The starting design was a 68-residue minibinder, modelled with its fourth strand paired alongside a strand of the target, the UPF0102 protein GCM10011498_15350 from Rhodobacterales. All structures and outcomes here were computed, and none was checked by experiment.

Target sequence: MDRATTGKISFLKGQAAEGQVAQAYERNGFEIVDRRWKSKEGEIDLVARHKGKLYFIEVKASKTFETAVQQITPRQQKRIHNCALQYLAEKTGHLDVDCRFDAALVDSAGRIKILPGALLAA

Starting binder sequence: MEKYKVIVRNKEDGTSKEIVLKDGESTAYMFDSNGEPYAEMDLEYSVGEKVAEDAEKDPKFETEKIDL

A model of the two together, with the target as the first chain:
């Protein structure tokens, strides 16, 4: 497999992983209200809602859950938090909406582990 | 004492999940139609309770409560 093909496969796996994560939320009664929402601060992979509470979801795919969790850095957490603040301002008009930040870890077998609060202190 | 799980089977597509409620938390373990695990979600306790309660009321789901 050449380098160009490897890069394309990694990109397609990232998109498939986001879809599988979205399905897992939906099957537990969450509504997916946005996907790959963009702002000048960055991009939020998924935004879910349950009973008025918003969940900002970052999908991290790697060979194992342990290596996927290592992709969560303080810089990425700050960027996602700032992006979420812009989401709240734009979609709700105020910043005190009840919310949670989730890391959705995907391993090489496509298994999913969703960890609450892993992206930011709650 | 309030440690239990609810097994939820979707009769329409054969998928299932186990909602484990213990220690003020809940976790959903999710299985495809072949019985293979594909997802694990940490949920707030009240969210896990709501998922289990809604499944008990919906005729497309078969549910079973197991004390832990």
């Amino acid at each position: 497999m050449d380098r160009a093909t490897t890069g394309k496969i990694s990109f397609l796996k990232g998109q498939a992983a986001e879809g599988q994560v979205a399905q897992a939320y939906e099957r537990n009664g969450f509504e997916i209200v946005d996907r790959r929402w963009k702002s000048k601060e960055g991009e939020i992979d998924l935004v879910a809602r349950h009973k008025g509470k918003l969940y900002f979801i970052e999908v991290k795919a790697s060979k194992t859950f342990e290596t996927a969790v290592q992709q969560i850095t303080p810089r990425q957490q700050k960027r996602i938090h700032n992006c979420a603040l812009q989401y709240l301002a734009e979609k709700t008009g105020h910043l005190d909406v009840d919310c949670r930040f989730d890391a959705a870890l995907v391993d090489s077998a496509g298994r999913i582990k969703i960890l609450p609060g892993a992206l930011l202190a709650a | 004492m309030e440690k239990y799980k609810v097994i939820v089977r979707n009769k329409e597509d054969g998928t299932s999940k186990e909602i484990v409620l213990k220690d003020g938390e809940s976790t959903a373990y999710m299985f495809d139609s072949n019985g293979e695990p594909y997802a694990e979600m940490d949920l707030e306790y009240s969210v896990g309770e709501k998922v289990a309660e809604d499944a008990e009321k919906d005729p497309k789901f078969e549910t079973e409560k197991i004390d832990l």

The pairing ran through backbone hydrogen bonds from binder Y38, E40 and D42 to target I112 and I114. Beside it, binder M41, L43 and V47 gathered around target F30. Just past the strand, binder E44 formed salt bridges with target K53 and R100, while binder K17, M30 and V51 met the target helix that carries A24, R27 and N28.

## Trial 1: D42L

Compared with the starting design, the binder carrying D42L showed a gain in predicted affinity. Like the aspartate, this fourth-strand leucine made backbone hydrogen bonds to target R100 and I114 and lay against P116, but it also reached L115. Covering that nonpolar patch with an uncharged side chain probably accounted for the gain, and the variant became the running best.

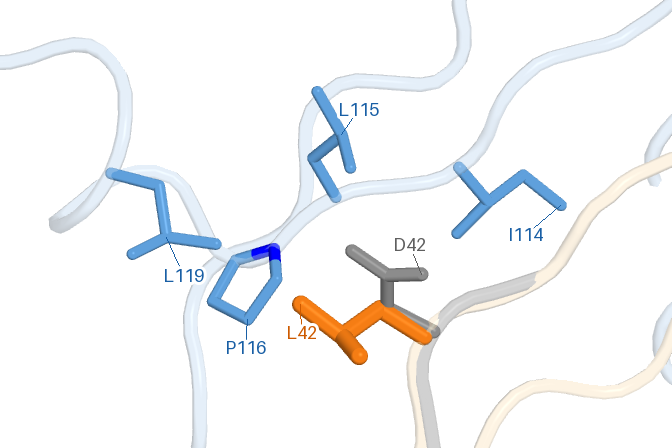
D42L, with the old side chain in gray, the new one in orange, and target I114, L115, P116 and L119 in blue. Only one of the repeated predictions is pictured each time, with dashes for its possible hydrogen bonds; the discussion ignores those that don't recur across predictions.

## Trial 2: L42F

L42F was predicted to leave the binder holding the target about as tightly. The ring kept the leucine's contacts and extended to target L119, while binder M41 traded target A24 for F30. Reaching beyond L115 and P116 apparently added little, so leucine stayed.

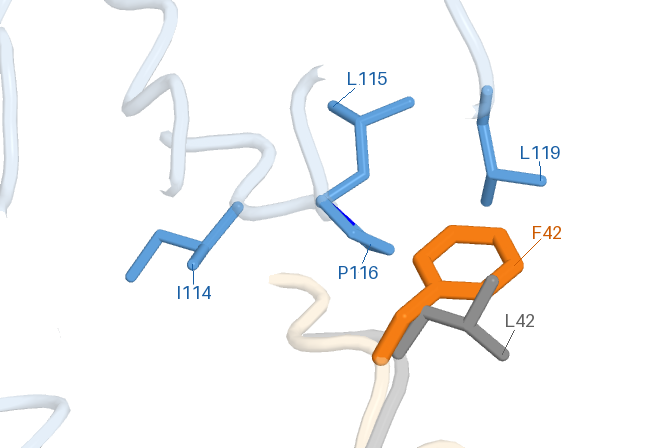
L42F beside target I114, L115, P116 and L119, with the old binder laid onto the new pose.

## Trial 3: S26A

S26A seemed to help modelled binding. Neither serine nor alanine at this third-strand position kept up any contact with the target, so the contacts did not explain the gain, although binder M30 newly touched target N28. The change joined D42L in the running best.

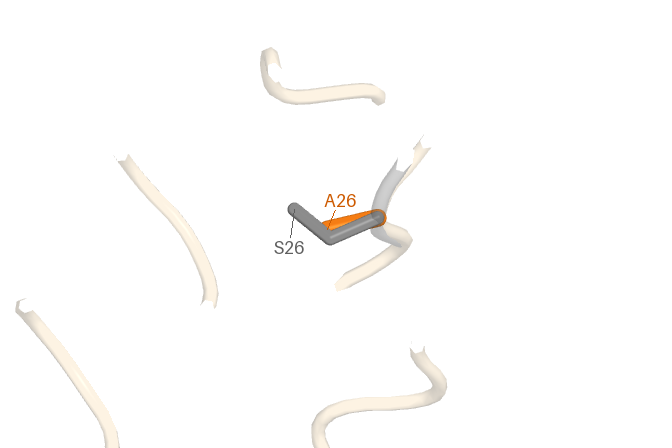
S26A, with no target residue near enough to be drawn.

## Trial 4: L43V

Once L43V was in the sequence, predicted affinity was far lower. The fourth-strand leucine had rested against target F30, and with valine the binder could no longer be placed reliably. The shorter, beta-branched side chain may have fitted that ring poorly. Leucine was kept.

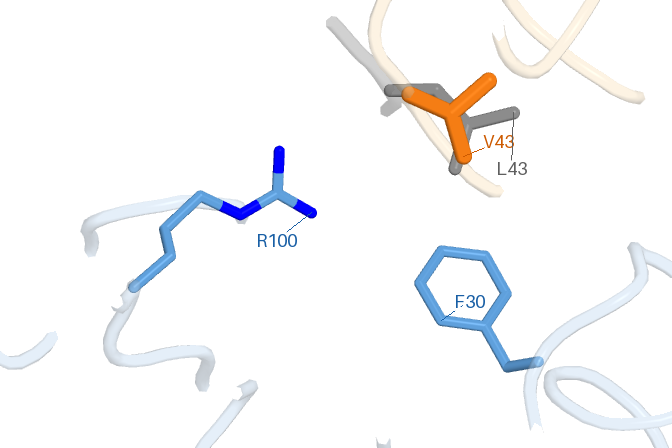
L43V with target F30 and R100.

## Trial 5: A28Q

Judged against the running best, the A28Q variant's computed hold on the target was much looser. The alanine, on the third strand, had only grazed target N28, and glutamine left the binder's placement uncertain. A long polar side chain may have been costly to bury against the target helix. The change was dropped.

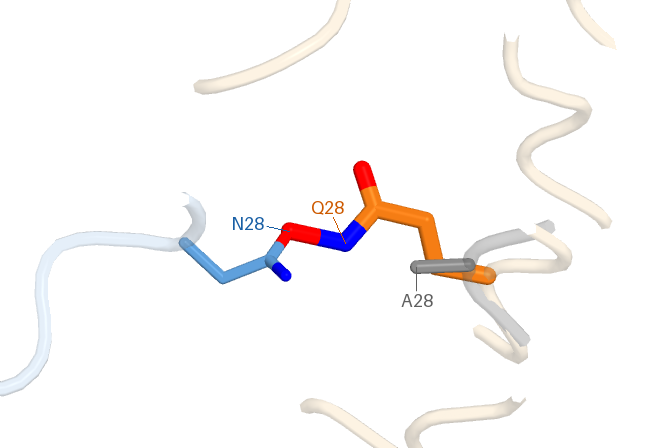
A28Q next to target N28.

## Trial 6: E25K

The binder carrying E25K showed essentially the same predicted affinity as the running best. Neither side chain at this third-strand position engaged the target consistently, which probably explained why even a charge reversal passed unnoticed. Glutamate remained.

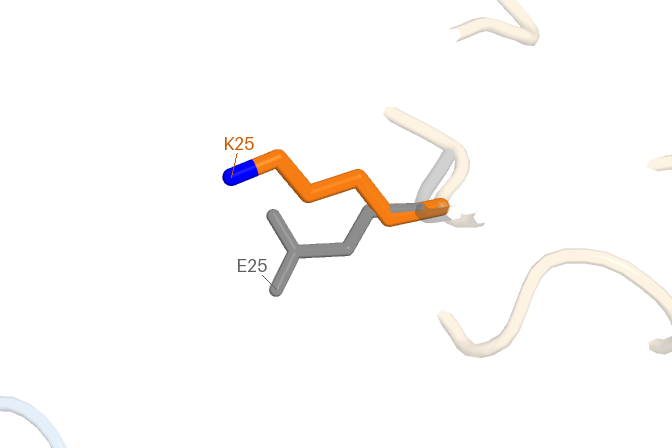
E25K, with no target residue close enough to appear.

## Trial 7: E44D

By prediction, E44D left the binder bound about as tightly as the running best. The shorter loop residue kept the salt bridges to target K53 and R100 and the hydrogen bond to Y55, but no longer lay against Y55 and R100. Binder M41 also lost target N28. The carboxylate seemed to matter more than the length of its stalk, and the change was not adopted.

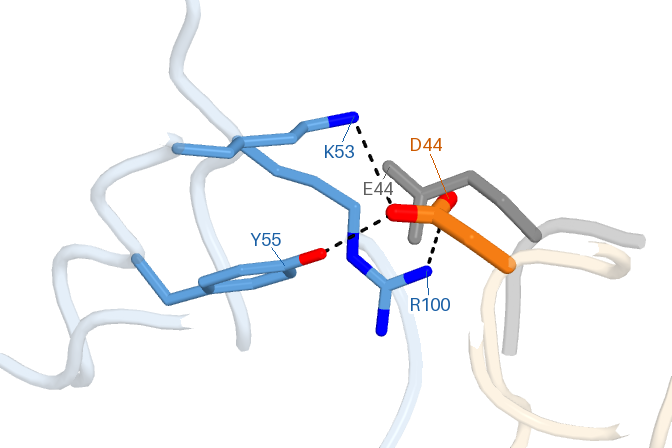
E44D among target K53, Y55 and R100.

## Trial 8: E40D

E40D appeared to hurt computed binding. The backbone hydrogen bonds from this fourth-strand position to target I112 and I114 survived; elsewhere, binder T15 gained a hydrogen bond to target R27 and binder M30 lost target N28. These shifts offered no clear explanation, though aspartate is generally less comfortable in a strand than glutamate. E40 stayed.

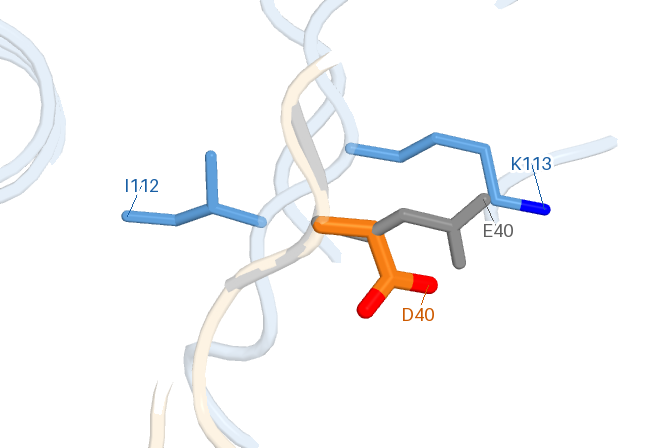
E40D alongside target I112 and K113.

## Trial 9: L42H

With L42H in the sequence, expected affinity was about unchanged. Histidine preserved the backbone hydrogen bonds and the contact with target L115, while giving up P116. Leucine, phenylalanine and histidine all reached L115 and all lacked the aspartate's negative charge, so either feature could have been what counted. The running best kept leucine.

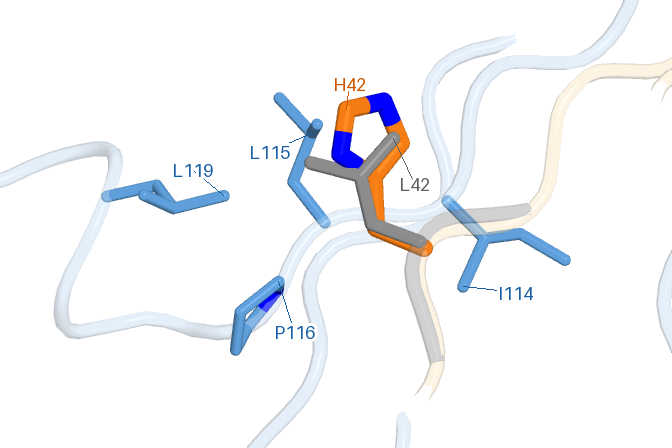
L42H near target I114, L115, P116 and L119.

## Trial 10: A39E

Set against the running best, the A39E variant had a far looser predicted grip. The alanine sat in the pairing strand, just brushing target A24 and I112, and glutamate gave no dependable arrangement of the complex. There was probably little room between the target's helix and strand for a larger side chain, let alone a charged one. Alanine was retained.

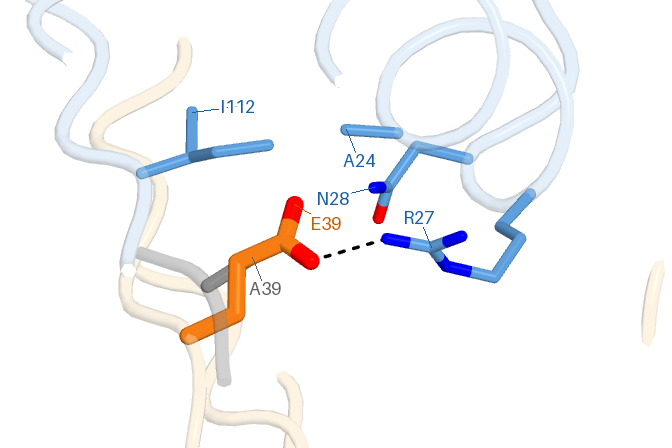
A39E with target A24, R27, N28 and I112.

## Trial 11: M41I

Relative to the running best, the binder with M41I showed no real change in modelled affinity. This fourth-strand residue kept target I114 and exchanged Y25, N28 and F30 for A24. Binder T15 replaced Y38 as a hydrogen-bond partner of target R27, and binder M30 and E44 lost their packing against target N28 and Y55, respectively. The site apparently tolerated another hydrophobic shape, but methionine stayed.

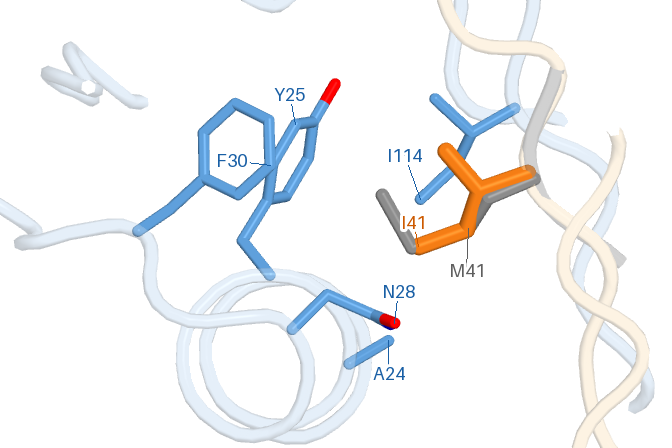
M41I amid target A24, Y25, N28, F30 and I114.

## Trial 12: K17E

K17E was expected to leave the binder much less tightly bound. The second-strand lysine had hydrogen-bonded to target N28 and the backbone of R27; glutamate, which cannot donate to a backbone carbonyl, kept only N28. The hydrogen bonds from binder L42 to target R100 and from binder E44 to target Y55 also went, as did binder M30's contact with N28, suggesting a wider disturbance. Lysine was kept.

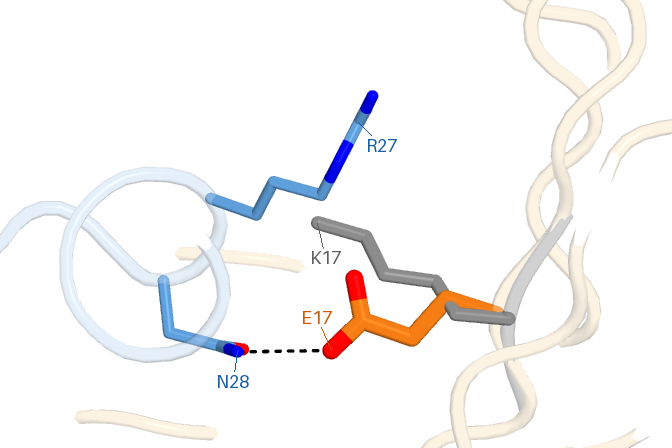
K17E by target R27 and N28, with the old binder superposed on the new pose.

## Trial 13: A39I

A39I seemed to hurt predicted binding severely. Where alanine had lightly met target A24 and I112, isoleucine left the binder without a trustworthy position. Since a hydrophobic replacement fared badly just as a charged one had, size was the likelier problem. The change was discarded.

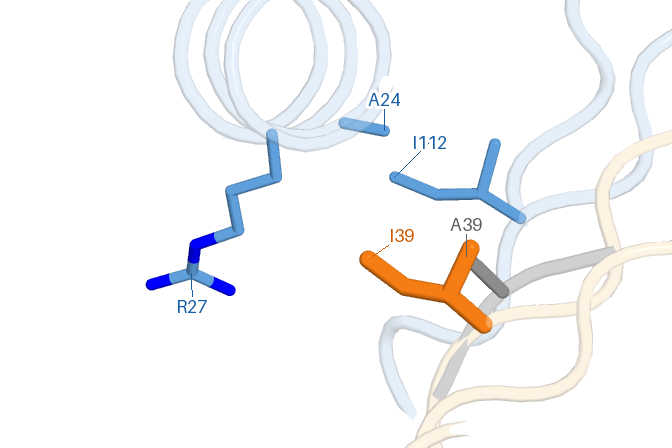
A39I facing target A24, R27 and I112.

## Trial 14: L43W

Once L43W was introduced, computed affinity fell steeply. Tryptophan still met target F30 and added N28, and binder D54 gained a salt bridge to target K51. However, binder M41 lost target N28, and binder E44 lost its hold on target Y55. The bulky ring may have unsettled its neighbours; taken with valine, this suggested a site fitted to leucine, which stayed.

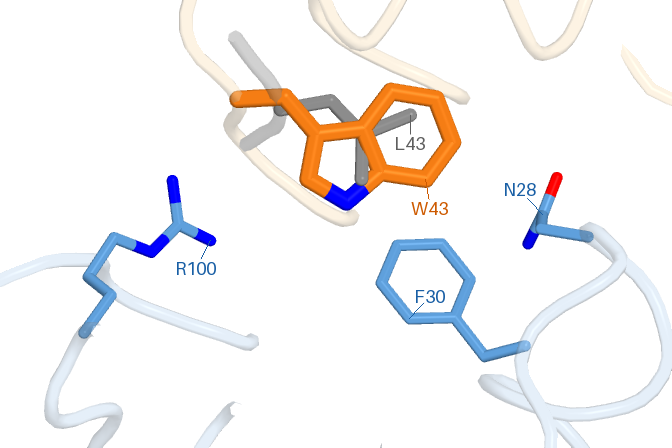
L43W with target N28, F30 and R100.

## Trial 15: P37Y

Beside the running best, the P37Y variant's modelled hold was much weaker. The proline, in the loop before the pairing strand, had only skimmed target R111. Tyrosine lay against that arginine, but binder K17 lost its hydrogen bond to target N28, and binder M30 lost target R27 and N28. Proline's rigidity may have helped seat the binder against the helix, and it was retained.

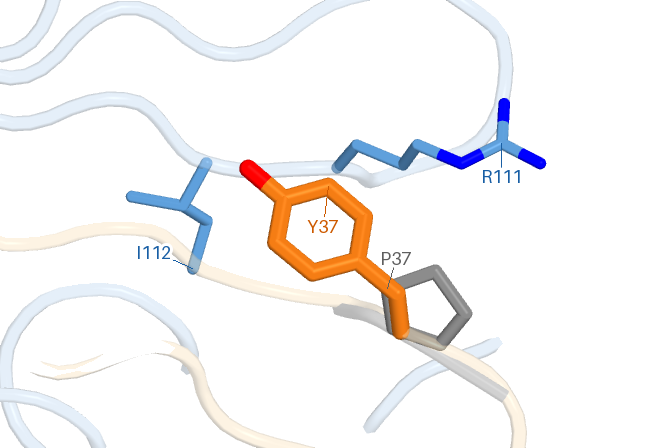
P37Y beside target R111 and I112.

## Trial 16: D13Q

The binder carrying D13Q showed a loss of predicted affinity against the running best. This loop aspartate had formed a salt bridge with target R27, whereas neutral glutamine made only glancing contact. Losing the charge pair was the likely cause, and aspartate remained.

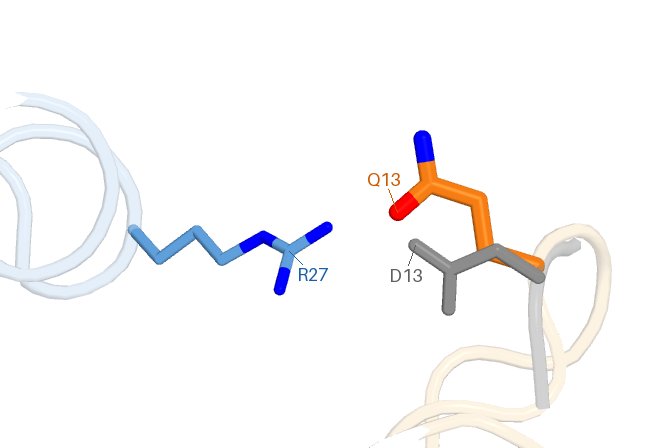
D13Q near target R27.

## Trial 17: A28I

A28I was predicted to leave the binder more tightly bound. Isoleucine settled against target N28, which alanine had scarcely reached, while binder M30 and M41 gave up their contacts with it. Unlike glutamine, isoleucine is nonpolar and well suited to a strand, so it plausibly filled the gap without burying another polar group. It was carried into the running best.

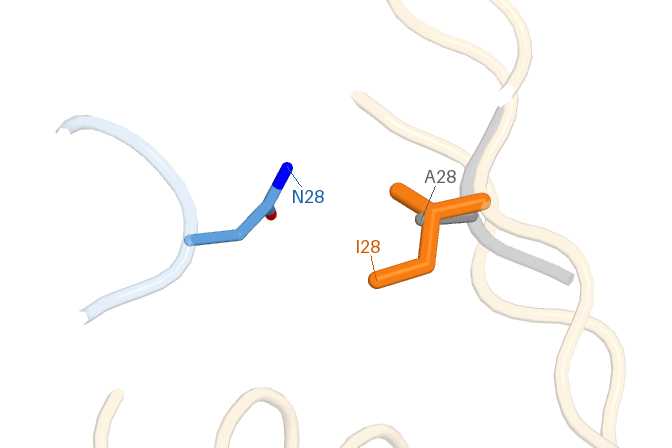
A28I opposite target N28.

## Trial 18: I28Y

I28Y appeared to damage computed binding badly. Isoleucine had fitted against target N28, but with tyrosine no convincing complex emerged. The aromatic ring was probably too large for the space, and isoleucine stayed.

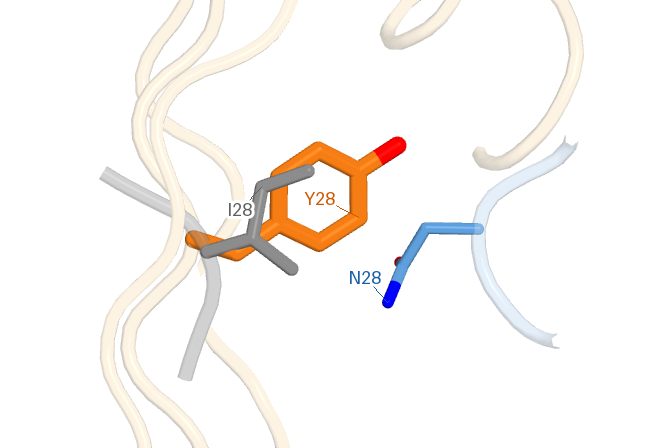
I28Y with target N28.

## The final design and what the target wants

The best design overall came from trial 17 and combined S26A, A28I and D42L. Its interface was confidently modelled, and its predicted binding was far better than that of the start.

Final binder sequence: MEKYKVIVRNKEDGTSKEIVLKDGEATIYMFDSNGEPYAEMLLEYSVGEKVAEDAEKDPKFETEKIDL

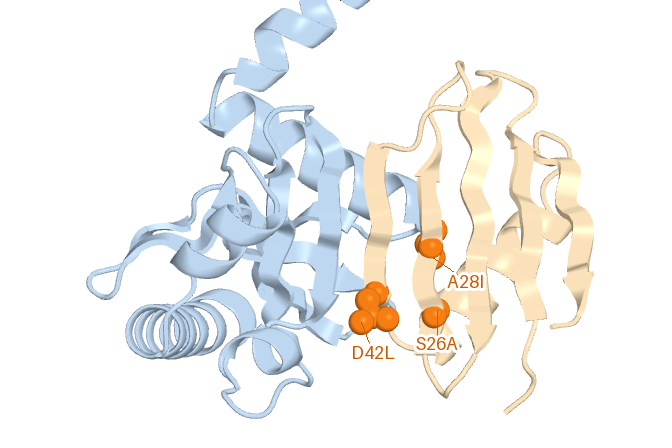
The whole final complex, with the target in pale blue, the binder in pale orange and the side chains that differ from the start as orange spheres.

The predictions favored a binder strand that paired with target I112 and I114 through the backbone of positions 38, 40 and 42. Along it, they preferred a small alanine at 39, glutamate over aspartate at 40, methionine or isoleucine at 41, and leucine at 43 against target F30. Position 42 did best with a side chain that reached target L115, whether leucine, phenylalanine or histidine. Proline suited the entry to the strand at 37, and either acid served at 44, facing target K53, Y55 and R100.

Against the target helix bearing R27 and N28, the predictions favored a binder with aspartate at 13, lysine at 17 and a mid-sized nonpolar isoleucine at 28. Away from the interface they preferred alanine to serine at 26, for unclear reasons. They weighed most heavily against enlarging 39, putting valine or tryptophan at 43, glutamine or tyrosine at 28, or tyrosine at 37, and reversing the charge at 17. New contacts from bulky rings brought no predicted gain, particularly where established ones were lost in exchange.